Q: The target is a DUF4351 domain-containing protein from a Deltaproteobacteria bacterium: MSLNLKDWQPESEFLRALDARQEAAIEARGYERAFERAFERGFKLGLVQGVQLVVLQMLDQRFGPLPAKVAKRIDRATFAELNIWSARLLDAKTLAEVFQSASRAKSSAK

The starting antibody Fv, numbered sequentially along each chain, is: VH: QVQLVQSGAEVKKPGASVKVSCKASGYPINFYSTHWVRQAPGQGLEYMGWINPTGDKKNYAQKFQGRVTMTRDTSISTVYMEVRRLRSDDTAVYYCATGLRDLGVWGQGTLVTVSS VL: DIVMTQSPSSLSASVGDRVTITCRASQNSDDAVHWYQHEPGKAPKLLIYADDDLAGGVTSRFSGSGSGTDFTLTISTLQPEDFATYYCLQDFGNGFTFGGGTKVDIK

A model of the two together, with the target as the first chain:
Amino acid sequence: MSLNLKDWQPESEFLRALDARQEAAIEARGYERAFERAFERGFKLGLVQGVQLVVLQMLDQRFGPLPAKVAKRIDRATFAELNIWSARLLDAKTLAEVFQSASRAKSSAK
Amino acid sequence: QVQLVQSGAEVKKPGASVKVSCKASGYPINFYSTHWVRQAPGQGLEYMGWINPTGDKKNYAQKFQGRVTMTRDTSISTVYMEVRRLRSDDTAVYYCATGLRDLGVWGQGTLVTVSS
Amino acid sequence: DIVMTQSPSSLSASVGDRVTITCRASQNSDDAVHWYQHEPGKAPKLLIYADDDLAGGVTSRFSGSGSGTDFTLTISTLQPEDFATYYCLQDFGNGFTFGGGTKVDIK
């Protein structure tokens, strides 16, 4: 049988206070990590949504109303795809040219 | 919050013209194409056409070619739709609509009555 | 020139019924179809974007399906507030065409 911890009342309150501080610190670190992940997700989502809005507006401005399938493609696009398409908007003469495959275009790195 | 506010009801005689305005708040009208739809009494919705944000591209439904003109004034966030050579069957409520990807935001409608 | 044929033109149903409304395009195209609810004296309200995407703020008892020439709006459990006229809208990019509408009367 281990030592009777009930005989250590002043030390027992001290140990409970240490445990409570440790539990609070663990909980605070857990909340901090959860907040950081939520903030990072929200920031990345906002960046993608912002670029999506600008791309949709620029395409609408240049070509008029977008076919719904094109708009859905923008809604599902990666940040990398959006950057490629936004760059092509400068020179594209048709909507199809914006979405043309890079492998067919034989683009060179600049 | 995006809102489209249209000009008030109008009464016109056959052969006249009407010009309906559509003013946006919350979003600049120059970011998205504006569409026009009408509904005659007892009838369904009828698509009329669109004008793009810069105003240099337009497309009108075939029924309205030659009689409808859409223009815009970006300085006051307003799009105009004019119907010329009005007939009694042009009596309708006229709506403007816009949106990021669809016709999700609509004006309140403008009643145009064409009668002798 | 694409014509959207919507059926039925009207129907009567009880609260709780499953309601199905159809639109048929005159040609098989790769275009999308939207669905609108319209009450007299109000502006039309978007329900379904691009065949099957539920619009923001719209209850999930509305759903859309279909492709090619045949498109369907379904109300899974009809409610008293669903009394309205429903329209399909074909979106072919540079233009749009409405179906004739379906008036839903609640018994």

A: Every structure and effect described here is a prediction, and none rests on measured binding.

Q: How does heavy-chain F31K+R101K with light-chain A50P fare?

A: It ranks lower than the start. Originally, heavy-chain Phe31 rests on target Gln57, heavy-chain Arg101 touches Leu56 and Ala71 and pairs with Asp75, and light-chain Ala50 hydrogen-bonds to Lys72 through its backbone. The mutant has no reliable placement, so the cause is unclear.

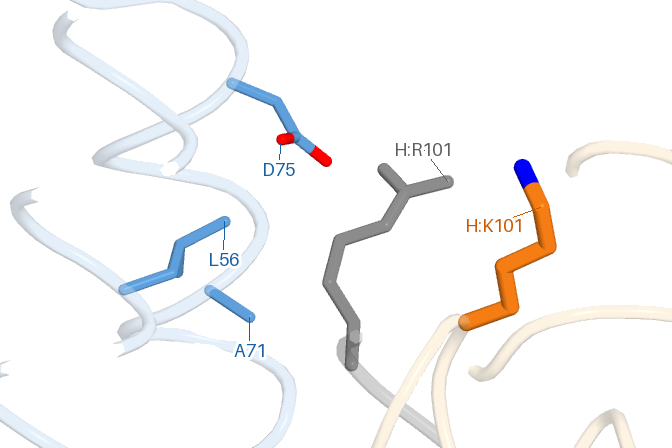
Heavy-chain R101K overlaid on the earlier pose near Leu56, Ala71 and Asp75, with the old side chain gray, the new one orange and target residues blue. Throughout, dashed lines are the polar contacts of just the one model drawn; a bond that most other predictions lack is treated as absent in the text.

Q: What about light-chain D53N alone?

A: This also ranks lower. Asp53 forms a salt bridge with target Lys72, whereas the mutant cannot be positioned with confidence. Asparagine is similar in shape but neutral, so the charge probably matters.

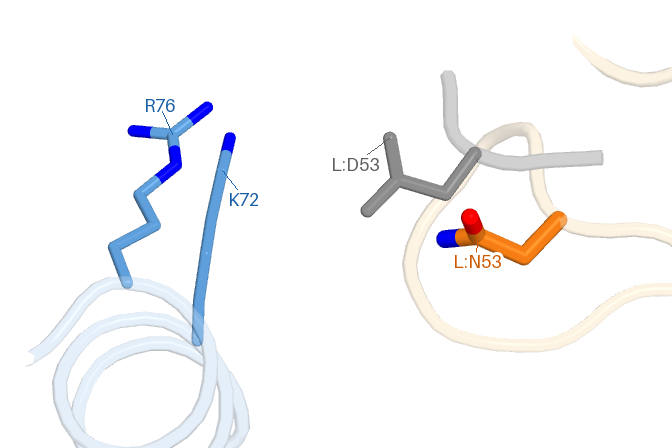
Light-chain D53N with target Lys72 and Arg76.

Q: And heavy-chain N52L with light-chain D30E+G93Y?

A: The mutant ranks below the start. Heavy-chain Asn52 hydrogen-bonds to the target's Gln61 backbone, which leucine's side chain cannot do. Light-chain Asp30 pairs with Lys69, and Gly93 grazes target Pro65 and Pro67. The new arrangement is too uncertain to single out a swap.

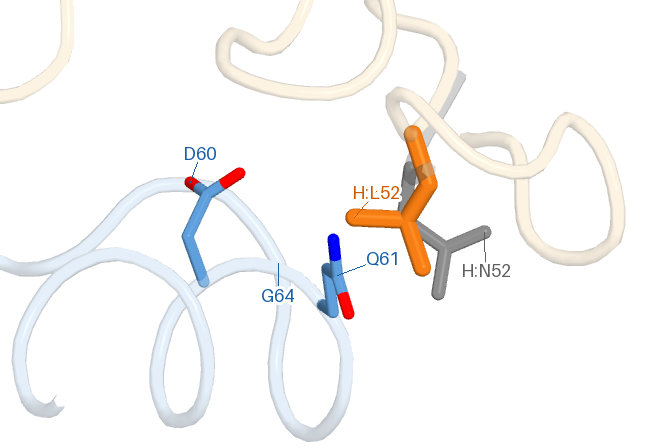
Heavy-chain N52L with target Asp60, Gln61 and Gly64.

Q: What does heavy-chain Y32F do?

A: It ranks higher and becomes the working design. Tyrosine hydrogen-bonds to target Gln57 and lies against it. Phenylalanine gives up that bond but nestles against Leu53, Leu56, Gln57 and Asp60, suggesting that this partly greasy helix face prefers a nonpolar side chain.

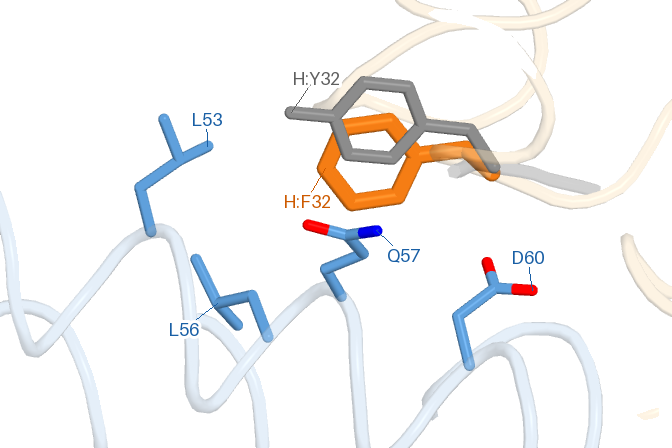
Heavy-chain Y32F with target Leu53, Leu56, Gln57 and Asp60.

Q: And light-chain N94S?

A: The ranking is about level, so Asn94 stays. Neither side chain makes lasting contact with the target here.

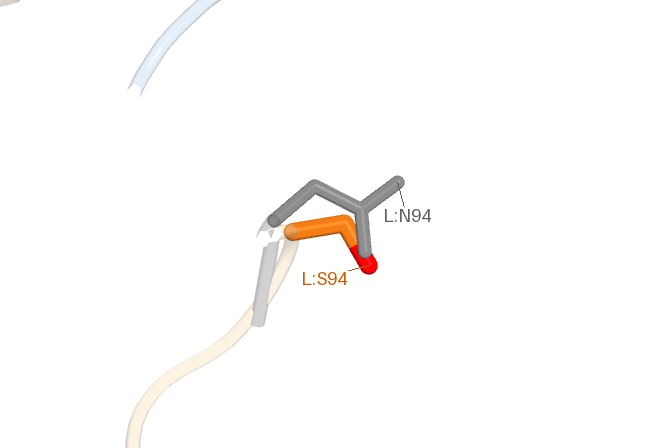
Light-chain N94S, with no target residue near enough to draw.

Q: How does light-chain D30E do by itself?

A: It roughly ties, and Asp30 remains. The longer glutamate keeps the salt bridge to target Lys69 and adds a backbone hydrogen bond. Either acid seems adequate.

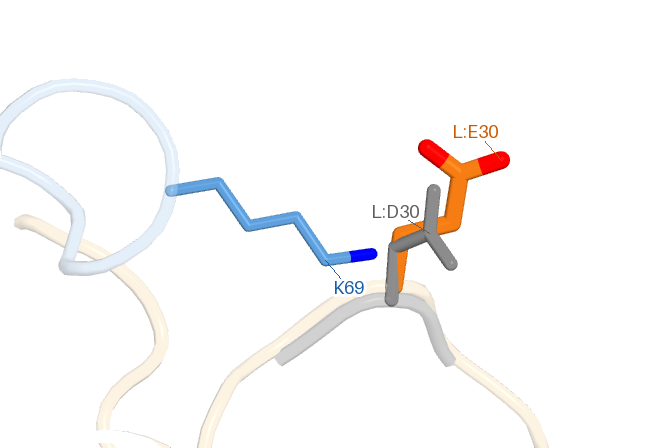
Light-chain D30E with target Lys69.

Q: What happens with light-chain D91H?

A: This ranks higher and is carried forward. Aspartate only brushes target Leu66 and Ala68, while histidine hydrogen-bonds to the Pro65 backbone and lies against Leu66 and Pro67. Light-chain Asp31 also gains contacts with Pro67 and Ala68, although heavy-chain Lys57 leaves Phe63. A ring that can donate a hydrogen bond appears to suit this uncharged loop.

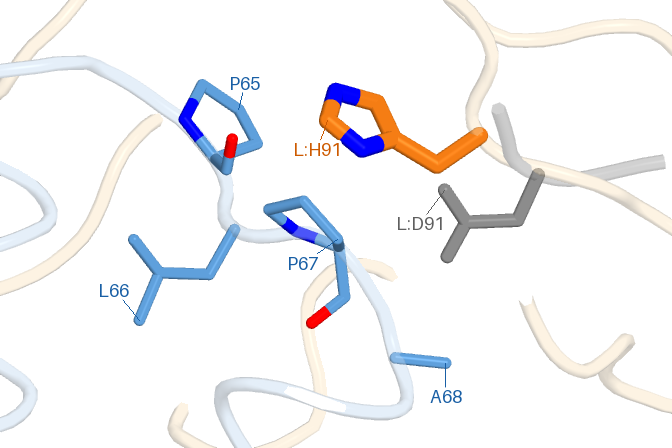
Light-chain D91H with target Pro65, Leu66, Pro67 and Ala68.

Q: And light-chain D31Y+F96W?

A: The pair ranks far lower than the working design. Asp31 hydrogen-bonds to the backbone of target Ala68 and Lys69, but tyrosine merely touches Pro67. Tryptophan sits on Pro65 as Phe96 does, while light-chain His34 and Tyr49 lose Ala68 and Ala71, respectively. An acid suits the exposed backbone amides at a helix's start, so its loss may hurt, as may the added bulk.

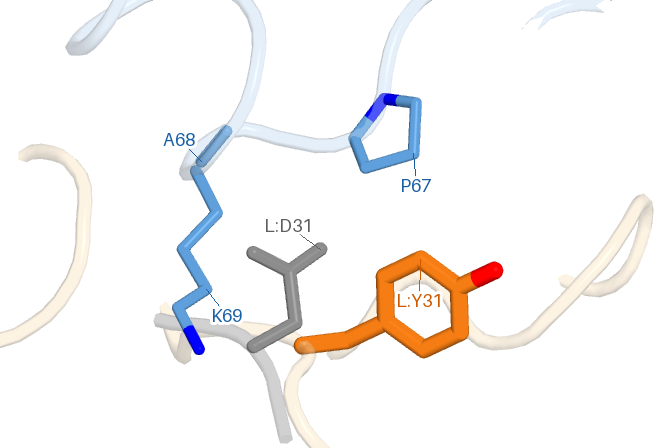
Light-chain D31Y with target Pro67, Ala68 and Lys69.

Q: What of heavy-chain S33D+L100R with light-chain F96M?

A: This ranks far lower, too. Heavy-chain Ser33 hydrogen-bonds to target Asp60, heavy-chain Leu100 touches Leu56, and light-chain Phe96 rests on Pro65. The mutant yields no dependable structure of the complex. Placing an acid beside Asp60 and a charge beside Leu56 could both be costly.

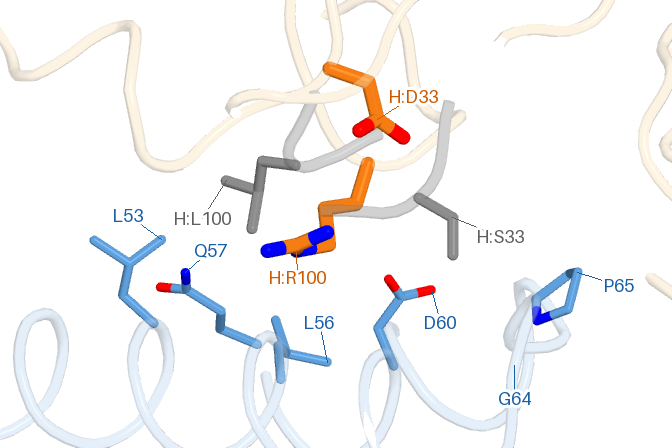
Heavy-chain L100R+S33D with target Leu53, Leu56, Gln57, Asp60, Gly64 and Pro65.

Q: How about heavy-chain D102T?

A: The rank hardly moves, so Asp102 stays. Threonine removes a like charge near target Asp60 but makes no steady contact, and the light chain loses packing on Ala68 and Ala71. These effects may cancel.

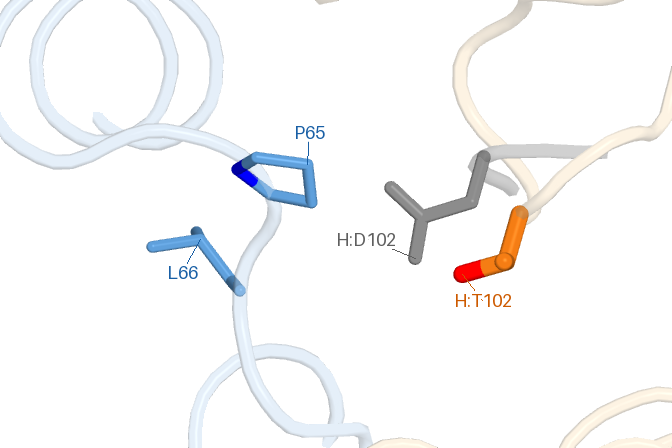
Heavy-chain D102T with target Pro65 and Leu66.

Q: And heavy-chain P53G?

A: It ranks about the same and is left out. Proline leans on target Gln61, while glycine just skims Asp60. Heavy-chain Arg101 gains packing on Leu56, Ala71 and Asp75, perhaps compensating.

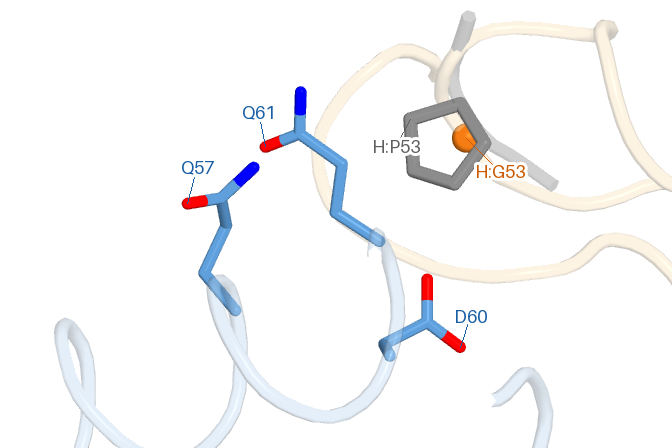
Heavy-chain P53G with target Gln57, Asp60 and Gln61.

Q: What comes of heavy-chain F31N with light-chain G95L?

A: The mutant ranks higher and takes over as the working design. Asn31 still touches target Gln57, without Phe31's backbone hydrogen bond, and neither residue at light-chain 95 holds a target contact. Elsewhere, heavy-chain Thr54 gains a hydrogen bond to Gln61, and light-chain Asp53 a salt bridge to Arg76. The benefit may be indirect and cannot be assigned to either swap.

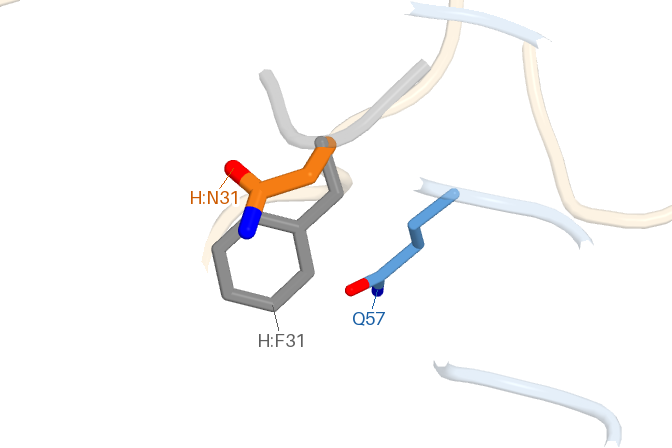
Heavy-chain F31N with target Gln57.

Q: And heavy-chain N52F+L100K with light-chain H91Y?

A: That combination ranks far lower. Phe52 trades the hydrogen bond to the target's Gln61 backbone for packing on Gln61, Phe63 and Gly64, while heavy-chain Thr54 and Lys57 lose Gln61 and Arg62. Lys100 brings a charge against target Leu53 and Leu56. Tyr91 preserves histidine's contacts, so the heavy-chain swaps look more suspect, though none is isolated.

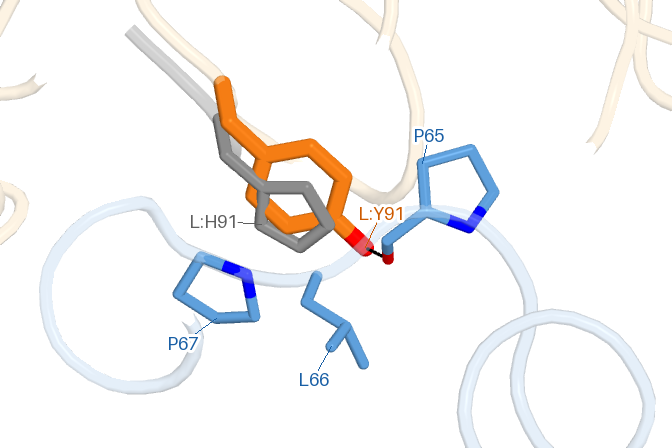
Light-chain H91Y with target Pro65, Leu66 and Pro67.

Q: How does heavy-chain N52L+T54N+K57D compare?

A: It ranks below the working design. Leu52 touches target Gln61 without asparagine's hydrogen bond, Asn54 loses threonine's hold on Gln61, and Asp57 loses lysine's contact with Arg62. New contacts from heavy-chain Pro28 to Leu53 and Asn31 to Gln61 apparently fall short of making up for this.

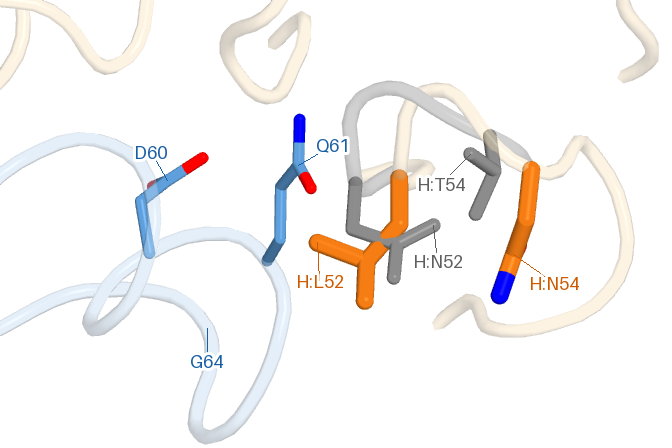
Heavy-chain N52L+T54N with target Asp60, Gln61 and Gly64.

Q: What about heavy-chain G55S with light-chain D31E+A32P?

A: It ranks higher, and all three swaps join the working design. Where glycine made no stable contact, Ser55 hydrogen-bonds to the target's Gln61 backbone. Heavy-chain Asn52 shifts its bond to Asp60, and Thr54 loses its bond to Gln61. Glu31 retains aspartate's backbone bonds to Ala68 and Lys69, and Pro32 settles on Ala68, which alanine scarcely reached. Closer fit at either site could explain the gain.

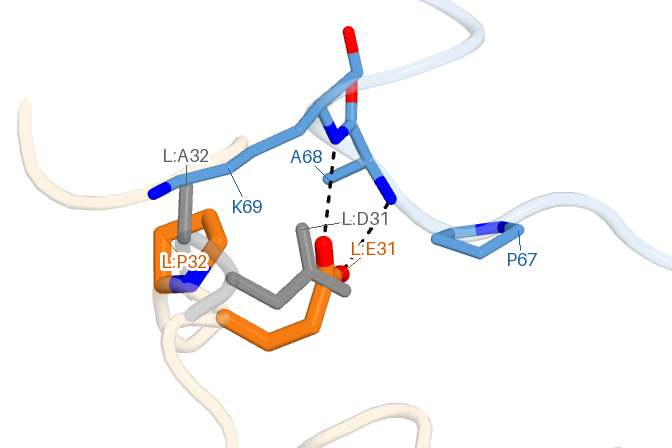
Light-chain D31E+A32P with target Pro67, Ala68 and Lys69.

Q: And heavy-chain F32M?

A: The ranking is essentially unchanged, so Phe32 stays. Methionine keeps target Gln57 and Asp60 but not Leu53 or Leu56. Nonpolar character may therefore matter more here than the ring or its leucine contacts.

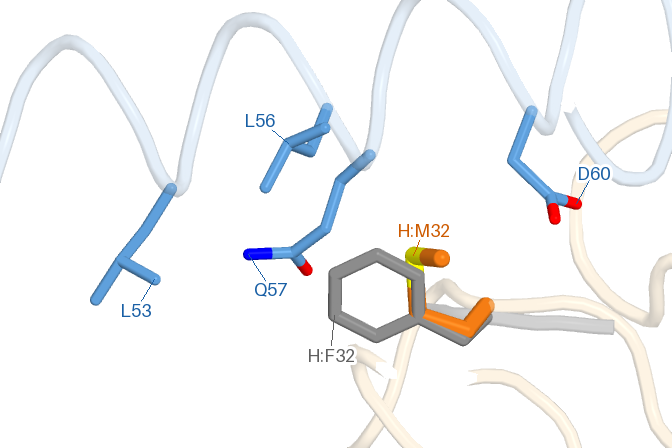
Heavy-chain F32M with target Leu53, Leu56, Gln57 and Asp60.

Q: What does heavy-chain N31A+W50E give?

A: It ranks far lower. In the working design, Asn31 now hydrogen-bonds to target Gln57, and Trp50 covers Gly64 and Pro65. The mutant's placement is unreliable. Alanine lacks a polar side chain and glutamate lacks a broad nonpolar face, so either could contribute.

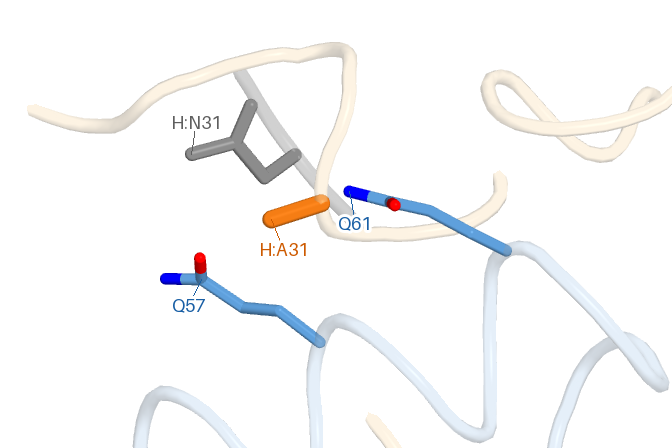
Heavy-chain N31A overlaid on the earlier pose near target Gln57 and Gln61.

Q: Which design is best overall?

A: The one carrying heavy-chain F31N+Y32F+G55S and light-chain D31E+A32P+D91H+G95L. It ranks far higher than the start, with a confidently predicted interface.

Its sequence is: VH: QVQLVQSGAEVKKPGASVKVSCKASGYPINNFSTHWVRQAPGQGLEYMGWINPTSDKKNYAQKFQGRVTMTRDTSISTVYMEVRRLRSDDTAVYYCATGLRDLGVWGQGTLVTVSS VL: DIVMTQSPSSLSASVGDRVTITCRASQNSDEPVHWYQHEPGKAPKLLIYADDDLAGGVTSRFSGSGSGTDFTLTISTLQPEDFATYYCLQHFGNLFTFGGGTKVDIK

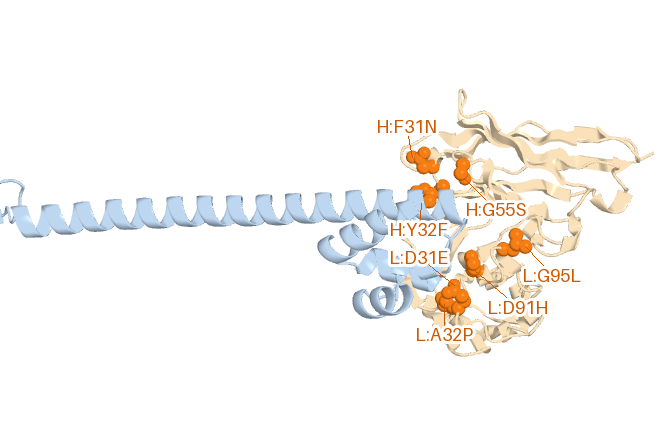
The final complex, with the target pale blue, the binder pale orange and side chains that differ from the start as orange spheres.

Q: What does this target want from a binder?

A: Along the helix from target Leu53 to Gln61, the predictions favor a nonpolar side chain at heavy-chain 32 and small hydrogen-bonding residues, heavy-chain Ser33, Asn52 and Ser55, facing Asp60 and Gln61. Around the target's Pro65 loop, they favor rings: heavy-chain Trp50, light-chain Phe96, and light-chain His91, which also bonds to the backbone. On the next helix, they favor acids at light-chain 30 and 31 for Lys69 and the backbone near Ala68, with heavy-chain Arg101 opposite Asp75. Light-chain Asp53 also seems worth keeping, although its salt bridges are absent from the final model.

The predictions disfavor neutralizing that aspartate. More tentatively, since these swaps appear only in combinations, they argue against hydrophobic residues at heavy-chain 52, positive charge at heavy-chain 100, acids at heavy-chain 33 or 50, and a bulky aromatic at light-chain 31.